The target is 7,8-dihydroneopterin aldolase, a folate biosynthesis enzyme, from a Verrucomicrobiales bacterium. The site centres on its helix running through Phe64 to Ala76, with neighbouring loops and a strand.

Target sequence: MEPAYKYIMMNDRIVIREMEIQCSIGVPEEERAEPQALRVTIEMDVDTAPSAKTDSIEQTVDYFLVYQRVHALSAARPRKLIETLAEEISQMVLGEFQVKTVSVQIDKFILPNTRAVSVEIQRRQN

The starting binder meets this site with two helices: NAEREKELRKIANIKTHIRELLAAIKRTQRHLKKAEEKERKAPKGSKKYRKAKKRIKFLRRWLFMLFWMLIQQKRRLKRHIKKLQQ

The two are predicted to dock like this:
Amino acid sequence: MEPAYKYIMMNDRIVIREMEIQCSIGVPEEERAEPQALRVTIEMDVDTAPSAKTDSIEQTVDYFLVYQRVHALSAARPRKLIETLAEEISQMVLGEFQVKTVSVQIDKFILPNTRAVSVEIQRRQN
Amino acid sequence: NAEREKELRKIANIKTHIRELLAAIKRTQRHLKKAEEKERKAPKGSKKYRKAKKRIKFLRRWLFMLFWMLIQQKRRLKRHIKKLQQ
């Protein structure tokens, strides 16, 4: 007879919510000629219990470094598609920070009377 | 061995970050020069003039942040190289 209760699996996350970046982006060359503001949200699945116990940055994700890397990556070159930028951010997070799952949302403010056009992706290690 | 490989990967990642920061700085400097030219050509008091001034203010603040981040990553790189040599 199995135990009456199964615990609920909960994934802790560190979230950088709605950071504003500048990126030369767009399919038309004239749109891409000047940087435009985009909004980026990054959700990183990470177990926060170890760092909370030791109060140590070395046992968690350094979200300030992630923030800096995103700004540098975004500003370093032009791109046509926001999907391309989202993929690059996700791969940078997975490859350079010990994060098993990352979710990236990028908002673009190109359409009149529209809050945003967005891409939302999720990527996992492996 | 495993510890050394982790440190080498960190160093490689920092070098990539620095390379991207340098590229971002170069691009931001070009955009700033373009915005400054637009300001000089625009009639004072015009919409173009005010737009250019706001853009210049933003780009200068952004450039400052990029240089600050570059300095921090160069310091970080030095620390990790030193740690590897211990």

All structures and effects here are computed, and none is confirmed by experiment. Changed residues are always the binder's, and the residues they touch are the target's.

## Candidate 1

Trp62 to Phe alters a second-helix residue resting against target His71. The modelled interface improves greatly. Phe62 keeps His71 and also reaches Ala75, so the smaller ring probably fits this surface more closely. This becomes the best design so far.

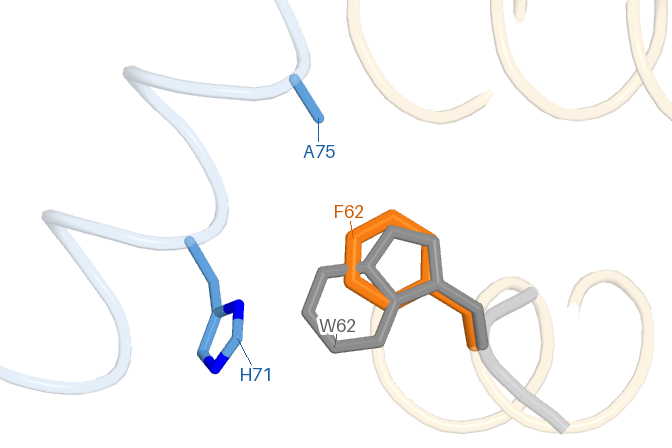
Trp62 to Phe beside target His71 and Ala75, with the old side chain gray, the new one orange and target residues blue. The close-ups each come from a single predicted structure, whose polar contacts are dashed; only those that persist from model to model count as bonds in the text.

## Candidate 2

Thr16 to Ser and His17 to Phe lie in the first helix, where the threonine grazes target Arg69 and the histidine meets Gln68 and Arg69. The pair is predicted to be neutral and is not kept. Phe17 adds Leu65 and Ala72, but Ser16 has no steady partner and binder Glu20 loses Ala72, perhaps cancelling the gain.

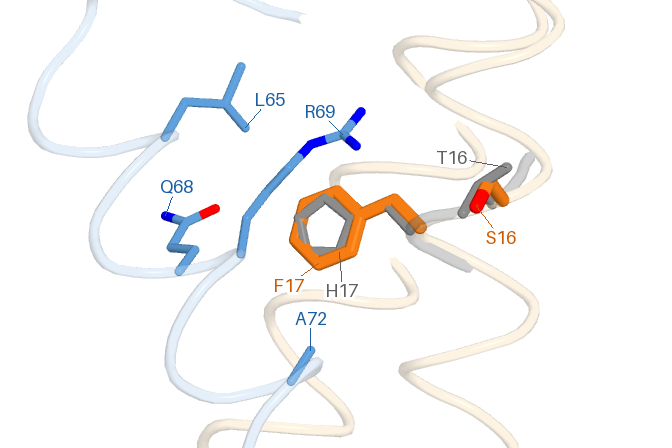
Thr16 to Ser and His17 to Phe, with target Leu65, Gln68, Arg69 and Ala72.

## Candidate 3

The changes are Glu20 to Asp, Arg27 to Leu and Met65 to Phe. Glu20 forms salt bridges with target Arg69 and Arg77, Arg27 hydrogen-bonds to Ser24 and touches Ala76, Arg77 and Pro78, and Met65 meets His71.

This is a better predicted binder, and all three are carried forward. Asp20 retains the salt bridges, Phe65 stays on His71, and Leu27 touches only Arg77, while binder His31 takes over the bond to Ser24. Removing a positive charge beside Arg77 may help, though no change is tested alone.

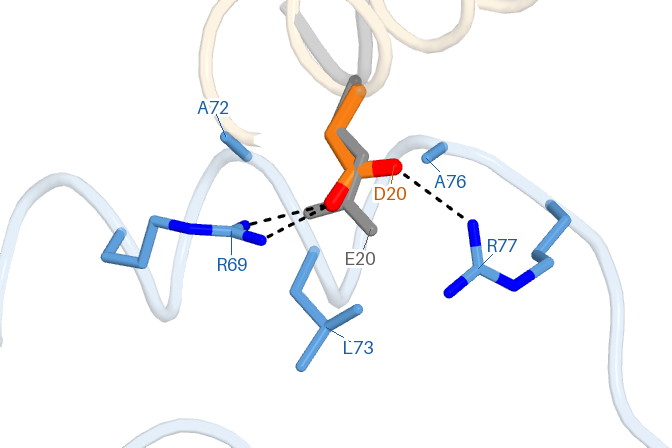
Glu20 to Asp, with target Arg69, Ala72, Leu73, Ala76 and Arg77.

## Candidate 4

Thr16 to Ser and His17 to Phe return in the updated design, where Thr16 skims target Arg69 and Glu96, and His17 lies against Gln68 and Arg69. The pair is expected to enhance affinity and joins the best design so far. Ser16 now hydrogen-bonds to Arg69, and Phe17 extends to Ala72. The effect evidently depends on context, possibly on the shorter Asp20 nearby.

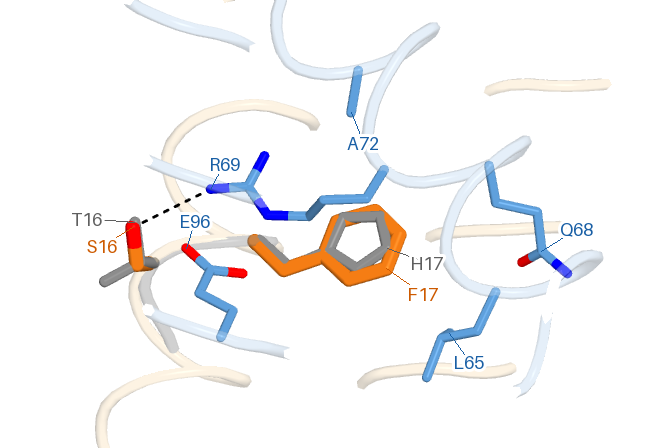
Thr16 to Ser and His17 to Phe, with target Gln68, Arg69, Ala72 and Glu96.

## Candidate 5

Ala24 to Val and Trp68 to Ser replace the residues contacting target Ala75 and Phe64, respectively. They are predicted to be strongly deleterious and are dropped. No reliable binding arrangement emerges: valine may crowd a tight spot, and serine gives up a broad aromatic surface.

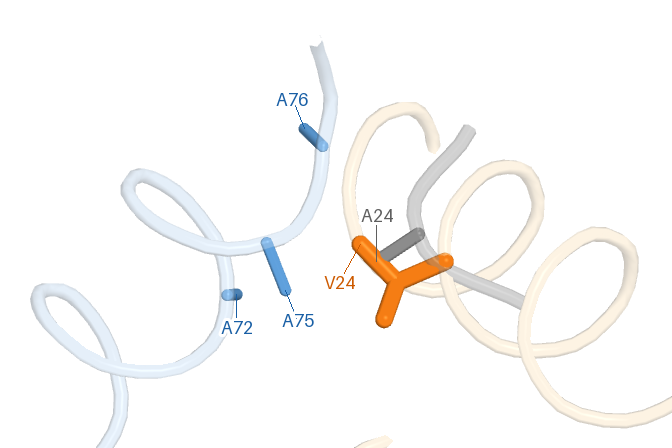
Ala24 to Val, with target Ala72, Ala75 and Ala76.

## Candidate 6

This candidate combines Ala23 to Val, Leu27 to Pro and Lys38 to Glu. The originals touch target Ala76, touch Arg77 and form a salt bridge with Glu34, respectively.

The modelled interface deteriorates, so none is kept. Val23 holds Ala76, but Pro27 and Glu38 lack steady contacts, and binder His31 loses its bond to Ser24. Proline likely distorts the helix, while glutamate cannot pair with another acid.

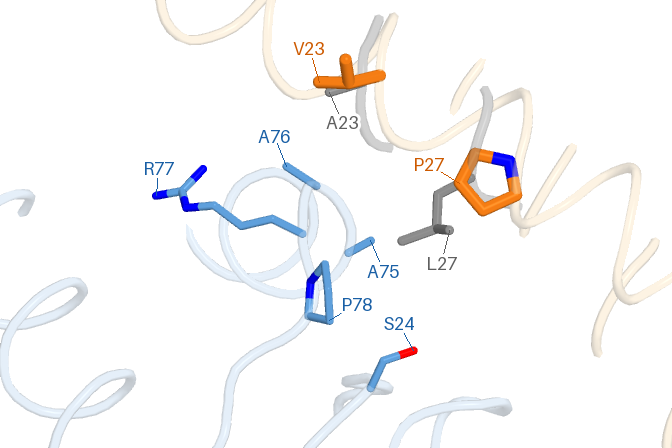
Ala23 to Val and Leu27 to Pro, with target Ser24, Ala76, Arg77 and Pro78.

## Candidate 7

Asn13 to Asp, Lys38 to His and Gln73 to Arg affect a contact with target Glu96, the Glu34 salt bridge, and light contacts with Leu65 and Gln68. The set is predicted to be neutral and is left behind. Asp13 puts like charge near Glu96, while His38 and Arg73 only brush the target. Binder Phe17 gains Leu65, which may compensate.

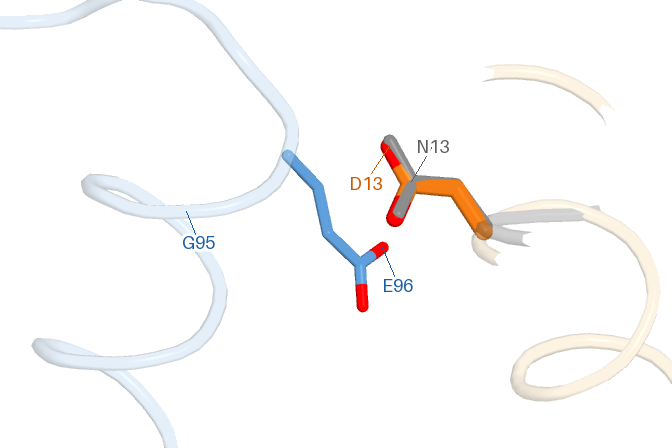
Asn13 to Asp, with target Gly95 and Glu96.

## Candidate 8

Here the changes are Asp20 to Asn, Phe58 to Trp and Arg76 to Tyr. Asp20 bridges target Arg69 and Arg77, Phe58 rests on Gln22, and Arg76 grazes Leu65.

The candidate is a poorer predicted binder and is discarded. Trp58 keeps Gln22, and Tyr76 finds no steady partner. Asn20 preserves the packing but loses the salt bridges, and binder Ser16 releases Arg69, making the missing charge a plausible cause.

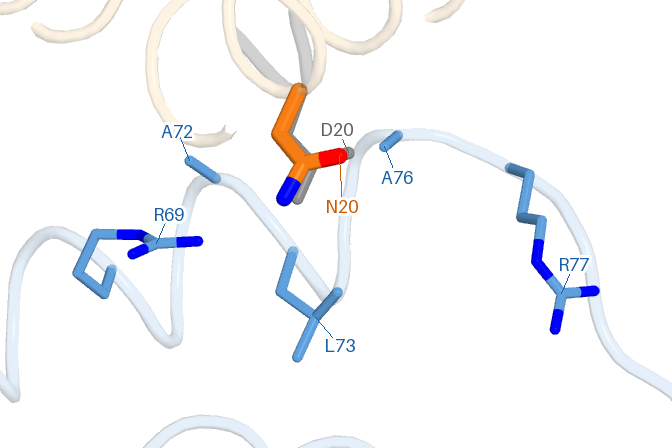
Asp20 to Asn, with target Arg69, Ala72, Leu73, Ala76 and Arg77.

## Candidate 9

His31 to Phe, Lys38 to Ile and Arg55 to Asn face a target loop. His31 bonds to Ser24, Lys38 pairs with Glu34, and Arg55 bonds to the Pro35 backbone.

Predicted affinity is about unchanged, and the changes are not adopted. Ile38 disengages, but Phe31 spreads over Ser24 and Ala33 to Pro35, while binder Asn55 and Lys51 engage Glu34. This loop seems to accept alternative partners.

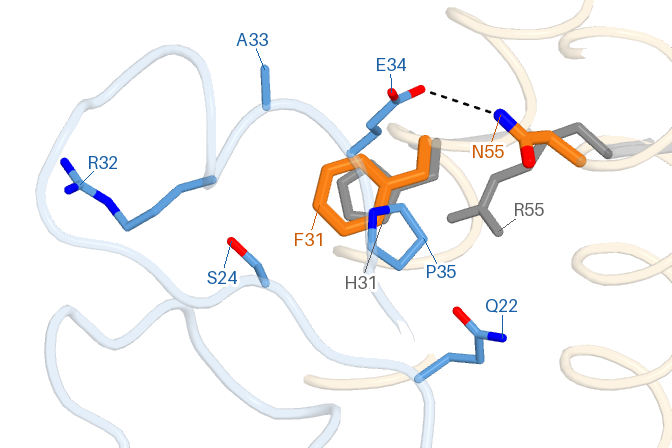
His31 to Phe and Arg55 to Asn, with target Ser24, Ala33, Glu34 and Pro35.

## Candidate 10

Asn13 to Phe, Asp20 to Phe and Ala24 to Arg replace the partners of target Glu96, the arginine pair and Ala75. They are expected to reduce affinity sharply and are rejected. The binder has no dependable placement, perhaps because the acid is gone and Arg24 needs too much room.

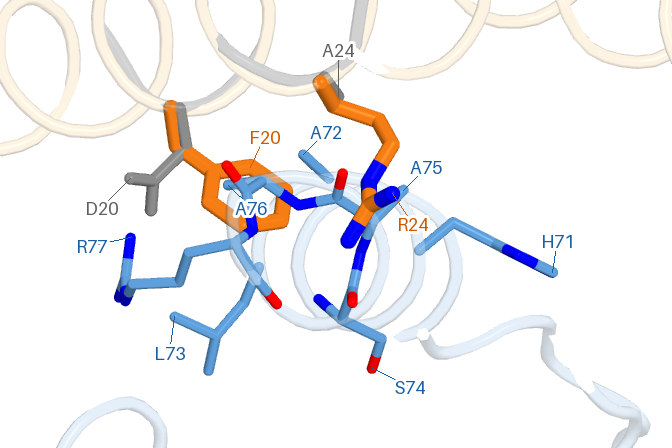
Asp20 to Phe and Ala24 to Arg, laid onto the earlier design's pose, with target Ala72, Ala75, Ala76 and Arg77.

## Candidate 11

Asp20 to Gln and Leu21 to Met alter neighbours that both touch target Ala72, with Asp20 also holding the arginines. The modelled interface deteriorates severely, and neither is kept. The position of the binder becomes uncertain; lost charge and a more flexible side chain at 21 could both contribute.

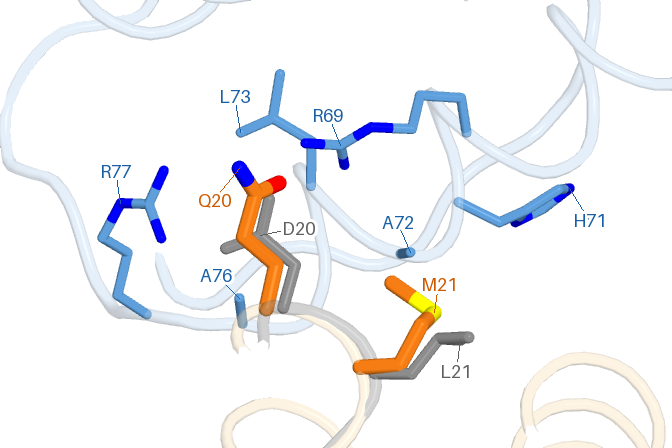
Asp20 to Gln and Leu21 to Met, laid onto the earlier design's pose, with target Arg69, Ala72 and Arg77.

## Candidate 12

The changes are Ser16 to Phe, Phe17 to Glu and Ala24 to Gly. Ser16 bonds to target Arg69, Phe17 covers Gln68, Arg69 and Ala72, and Ala24 meets Ala75.

The combination is predicted to be deleterious and is dropped. Phe16 and Gly24 make only glancing contacts, and Glu17 retains just Arg69. The second helix also loses contacts with Phe64, Tyr67 and His71, apparently outweighing new backbone hydrogen bonds from binder Asn13 and His31.

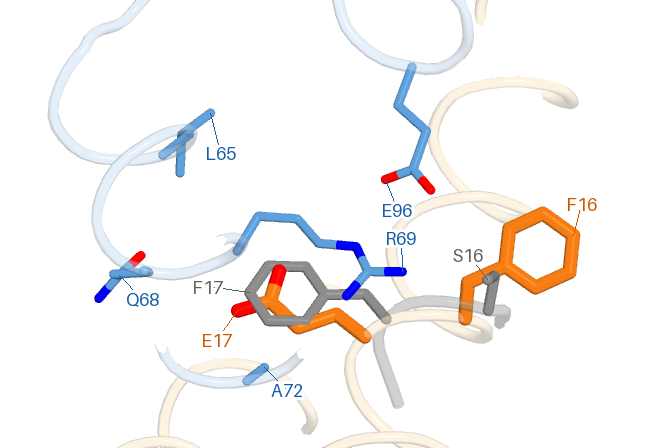
Ser16 to Phe and Phe17 to Glu, with target Gln68, Arg69, Ala72 and Glu96.

## Candidate 13

Gln73 to Ile changes a residue that only skims target Leu65 and Gln68. It is predicted to be neutral and is not retained. Ile73 still brushes Leu65, suggesting a peripheral position. Elsewhere, binder Phe17 gains Leu65 while Phe62 loses His71.

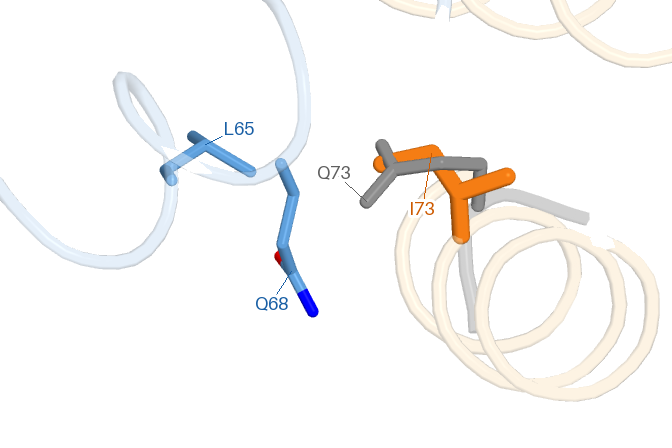
Gln73 to Ile, with target Leu65 and Gln68.

## Candidate 14

Phe17 to Gln, Met69 to Tyr and Gln73 to Glu all replace residues touching target Gln68, Gln73 only lightly. This is a much poorer predicted binder and is set aside. Tyr69 and Glu73 remain near Gln68, and Gln17 bonds to its backbone but leaves Ala72. Binder Phe62, Phe65 and Trp68 each lose a contact, so weakened aromatic packing is a likely cause.

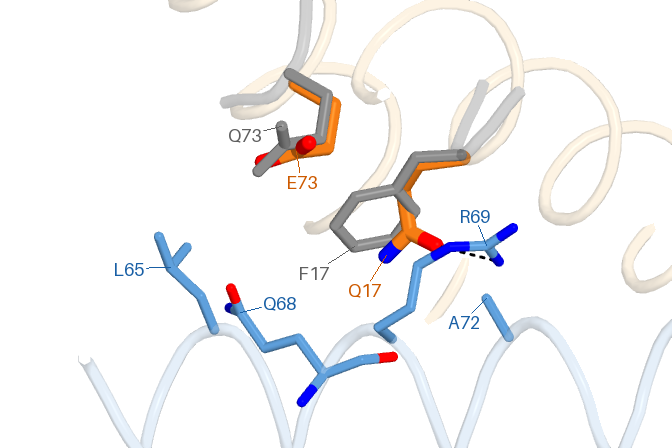
Phe17 to Gln and Gln73 to Glu, with target Leu65, Gln68, Arg69 and Ala72.

## Candidate 15

Phe17 to Glu, Leu21 to Ile and Ala24 to Leu alter the row lying over target Ala72 and Ala75. A large reduction in affinity is expected, and none is kept. No convincing complex forms. Glu17 still allows one in candidate 12, which casts suspicion on the branched Ile21 or bulky Leu24.

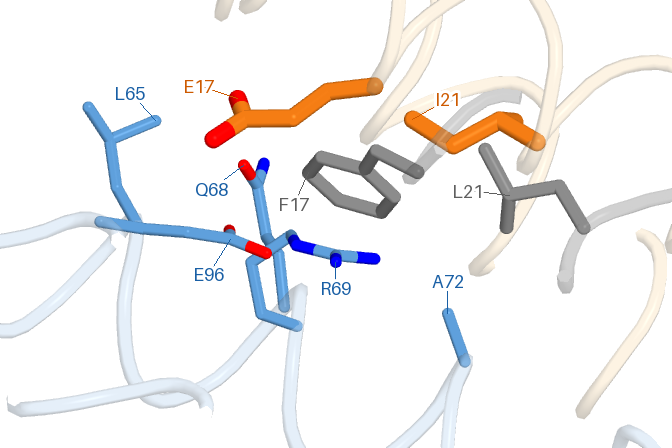
Phe17 to Glu and Leu21 to Ile, with target Gln68, Arg69 and Ala72.

## Candidate 16

Asp20 to Tyr, Leu21 to Ala and Phe58 to Arg replace the partners of the target arginines, Ala72 and Gln22. The modelled interface deteriorates, and the changes are discarded. Arg58 keeps Gln22, Ala21 scarcely reaches Ala72, and Tyr20 packs without salt bridges. A ring can apparently fit at 20, so charge may matter more than size there.

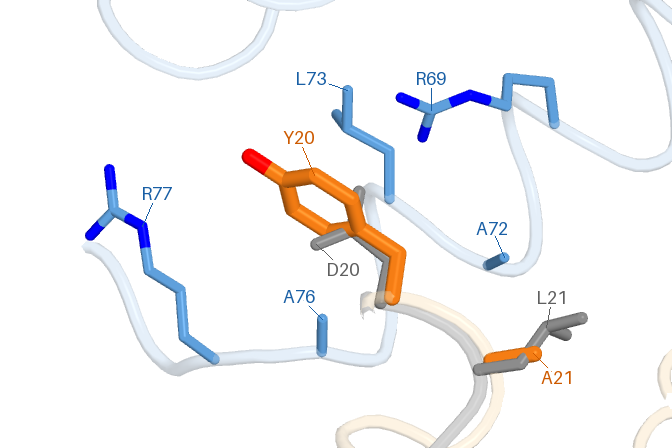
Asp20 to Tyr and Leu21 to Ala, with target Arg69, Ala72, Ala76 and Arg77.

## Candidate 17

Phe17 to Met and Asp20 to Met change two residues that share target Arg69 and Ala72. They are predicted to be strongly deleterious and are not kept. The binder finds no trustworthy placement, probably because methionine supplies neither a flat ring nor a negative charge.

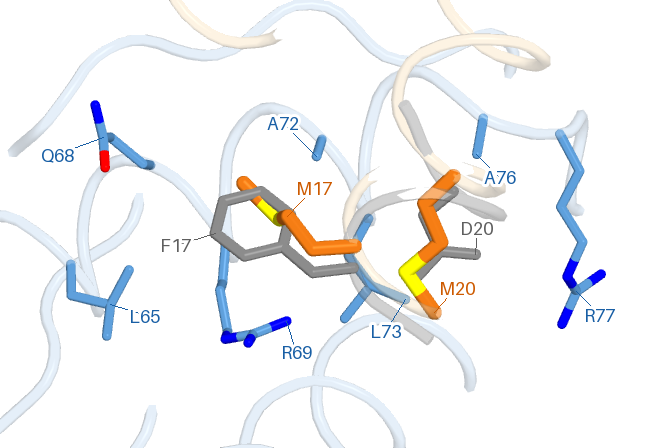
Phe17 to Met and Asp20 to Met, with target Gln68, Arg69, Ala72 and Arg77.

## What the target wants

The best design overall is candidate 4, a far better predicted binder than the start, carrying Ser16, Phe17, Asp20, Leu27, Phe62 and Phe65: NAEREKELRKIANIKSFIRDLLAAIKLTQRHLKKAEEKERKAPKGSKKYRKAKKRIKFLRRFLFFLFWMLIQQKRRLKRHIKKLQQ

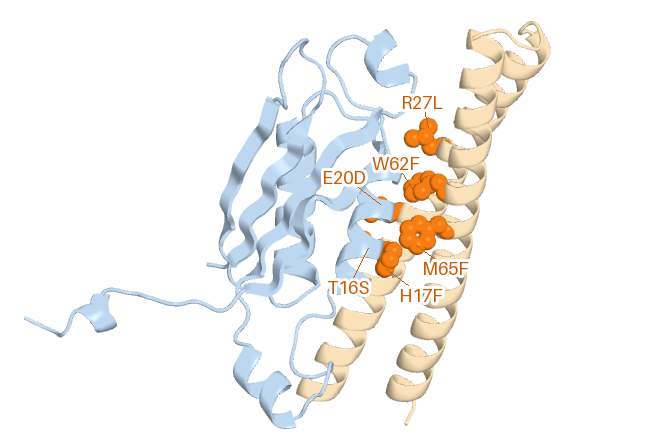
The final complex, with the target pale blue, the binder pale orange and side chains that differ from the start as orange spheres.

On the binder's first helix, the predictions favor an acid at 20 between target Arg69 and Arg77, supported by Ser16 and Phe17. They also favor keeping Leu21 against target Ala72 and the small Ala24 against Ala75. On the second helix, they favor aromatic packing: Phe62 and Phe65 on target His71, and Trp68 on Phe64. Only Phe62 has a benefit shown in isolation. Binder positions 13, 31, 38, 55 and 73 appear more tolerant.

Although these changes come in combinations, the predictions argue against removing the charge at 20, enlarging Ala24, replacing Phe17 or Leu21, and putting proline into the helix at 27.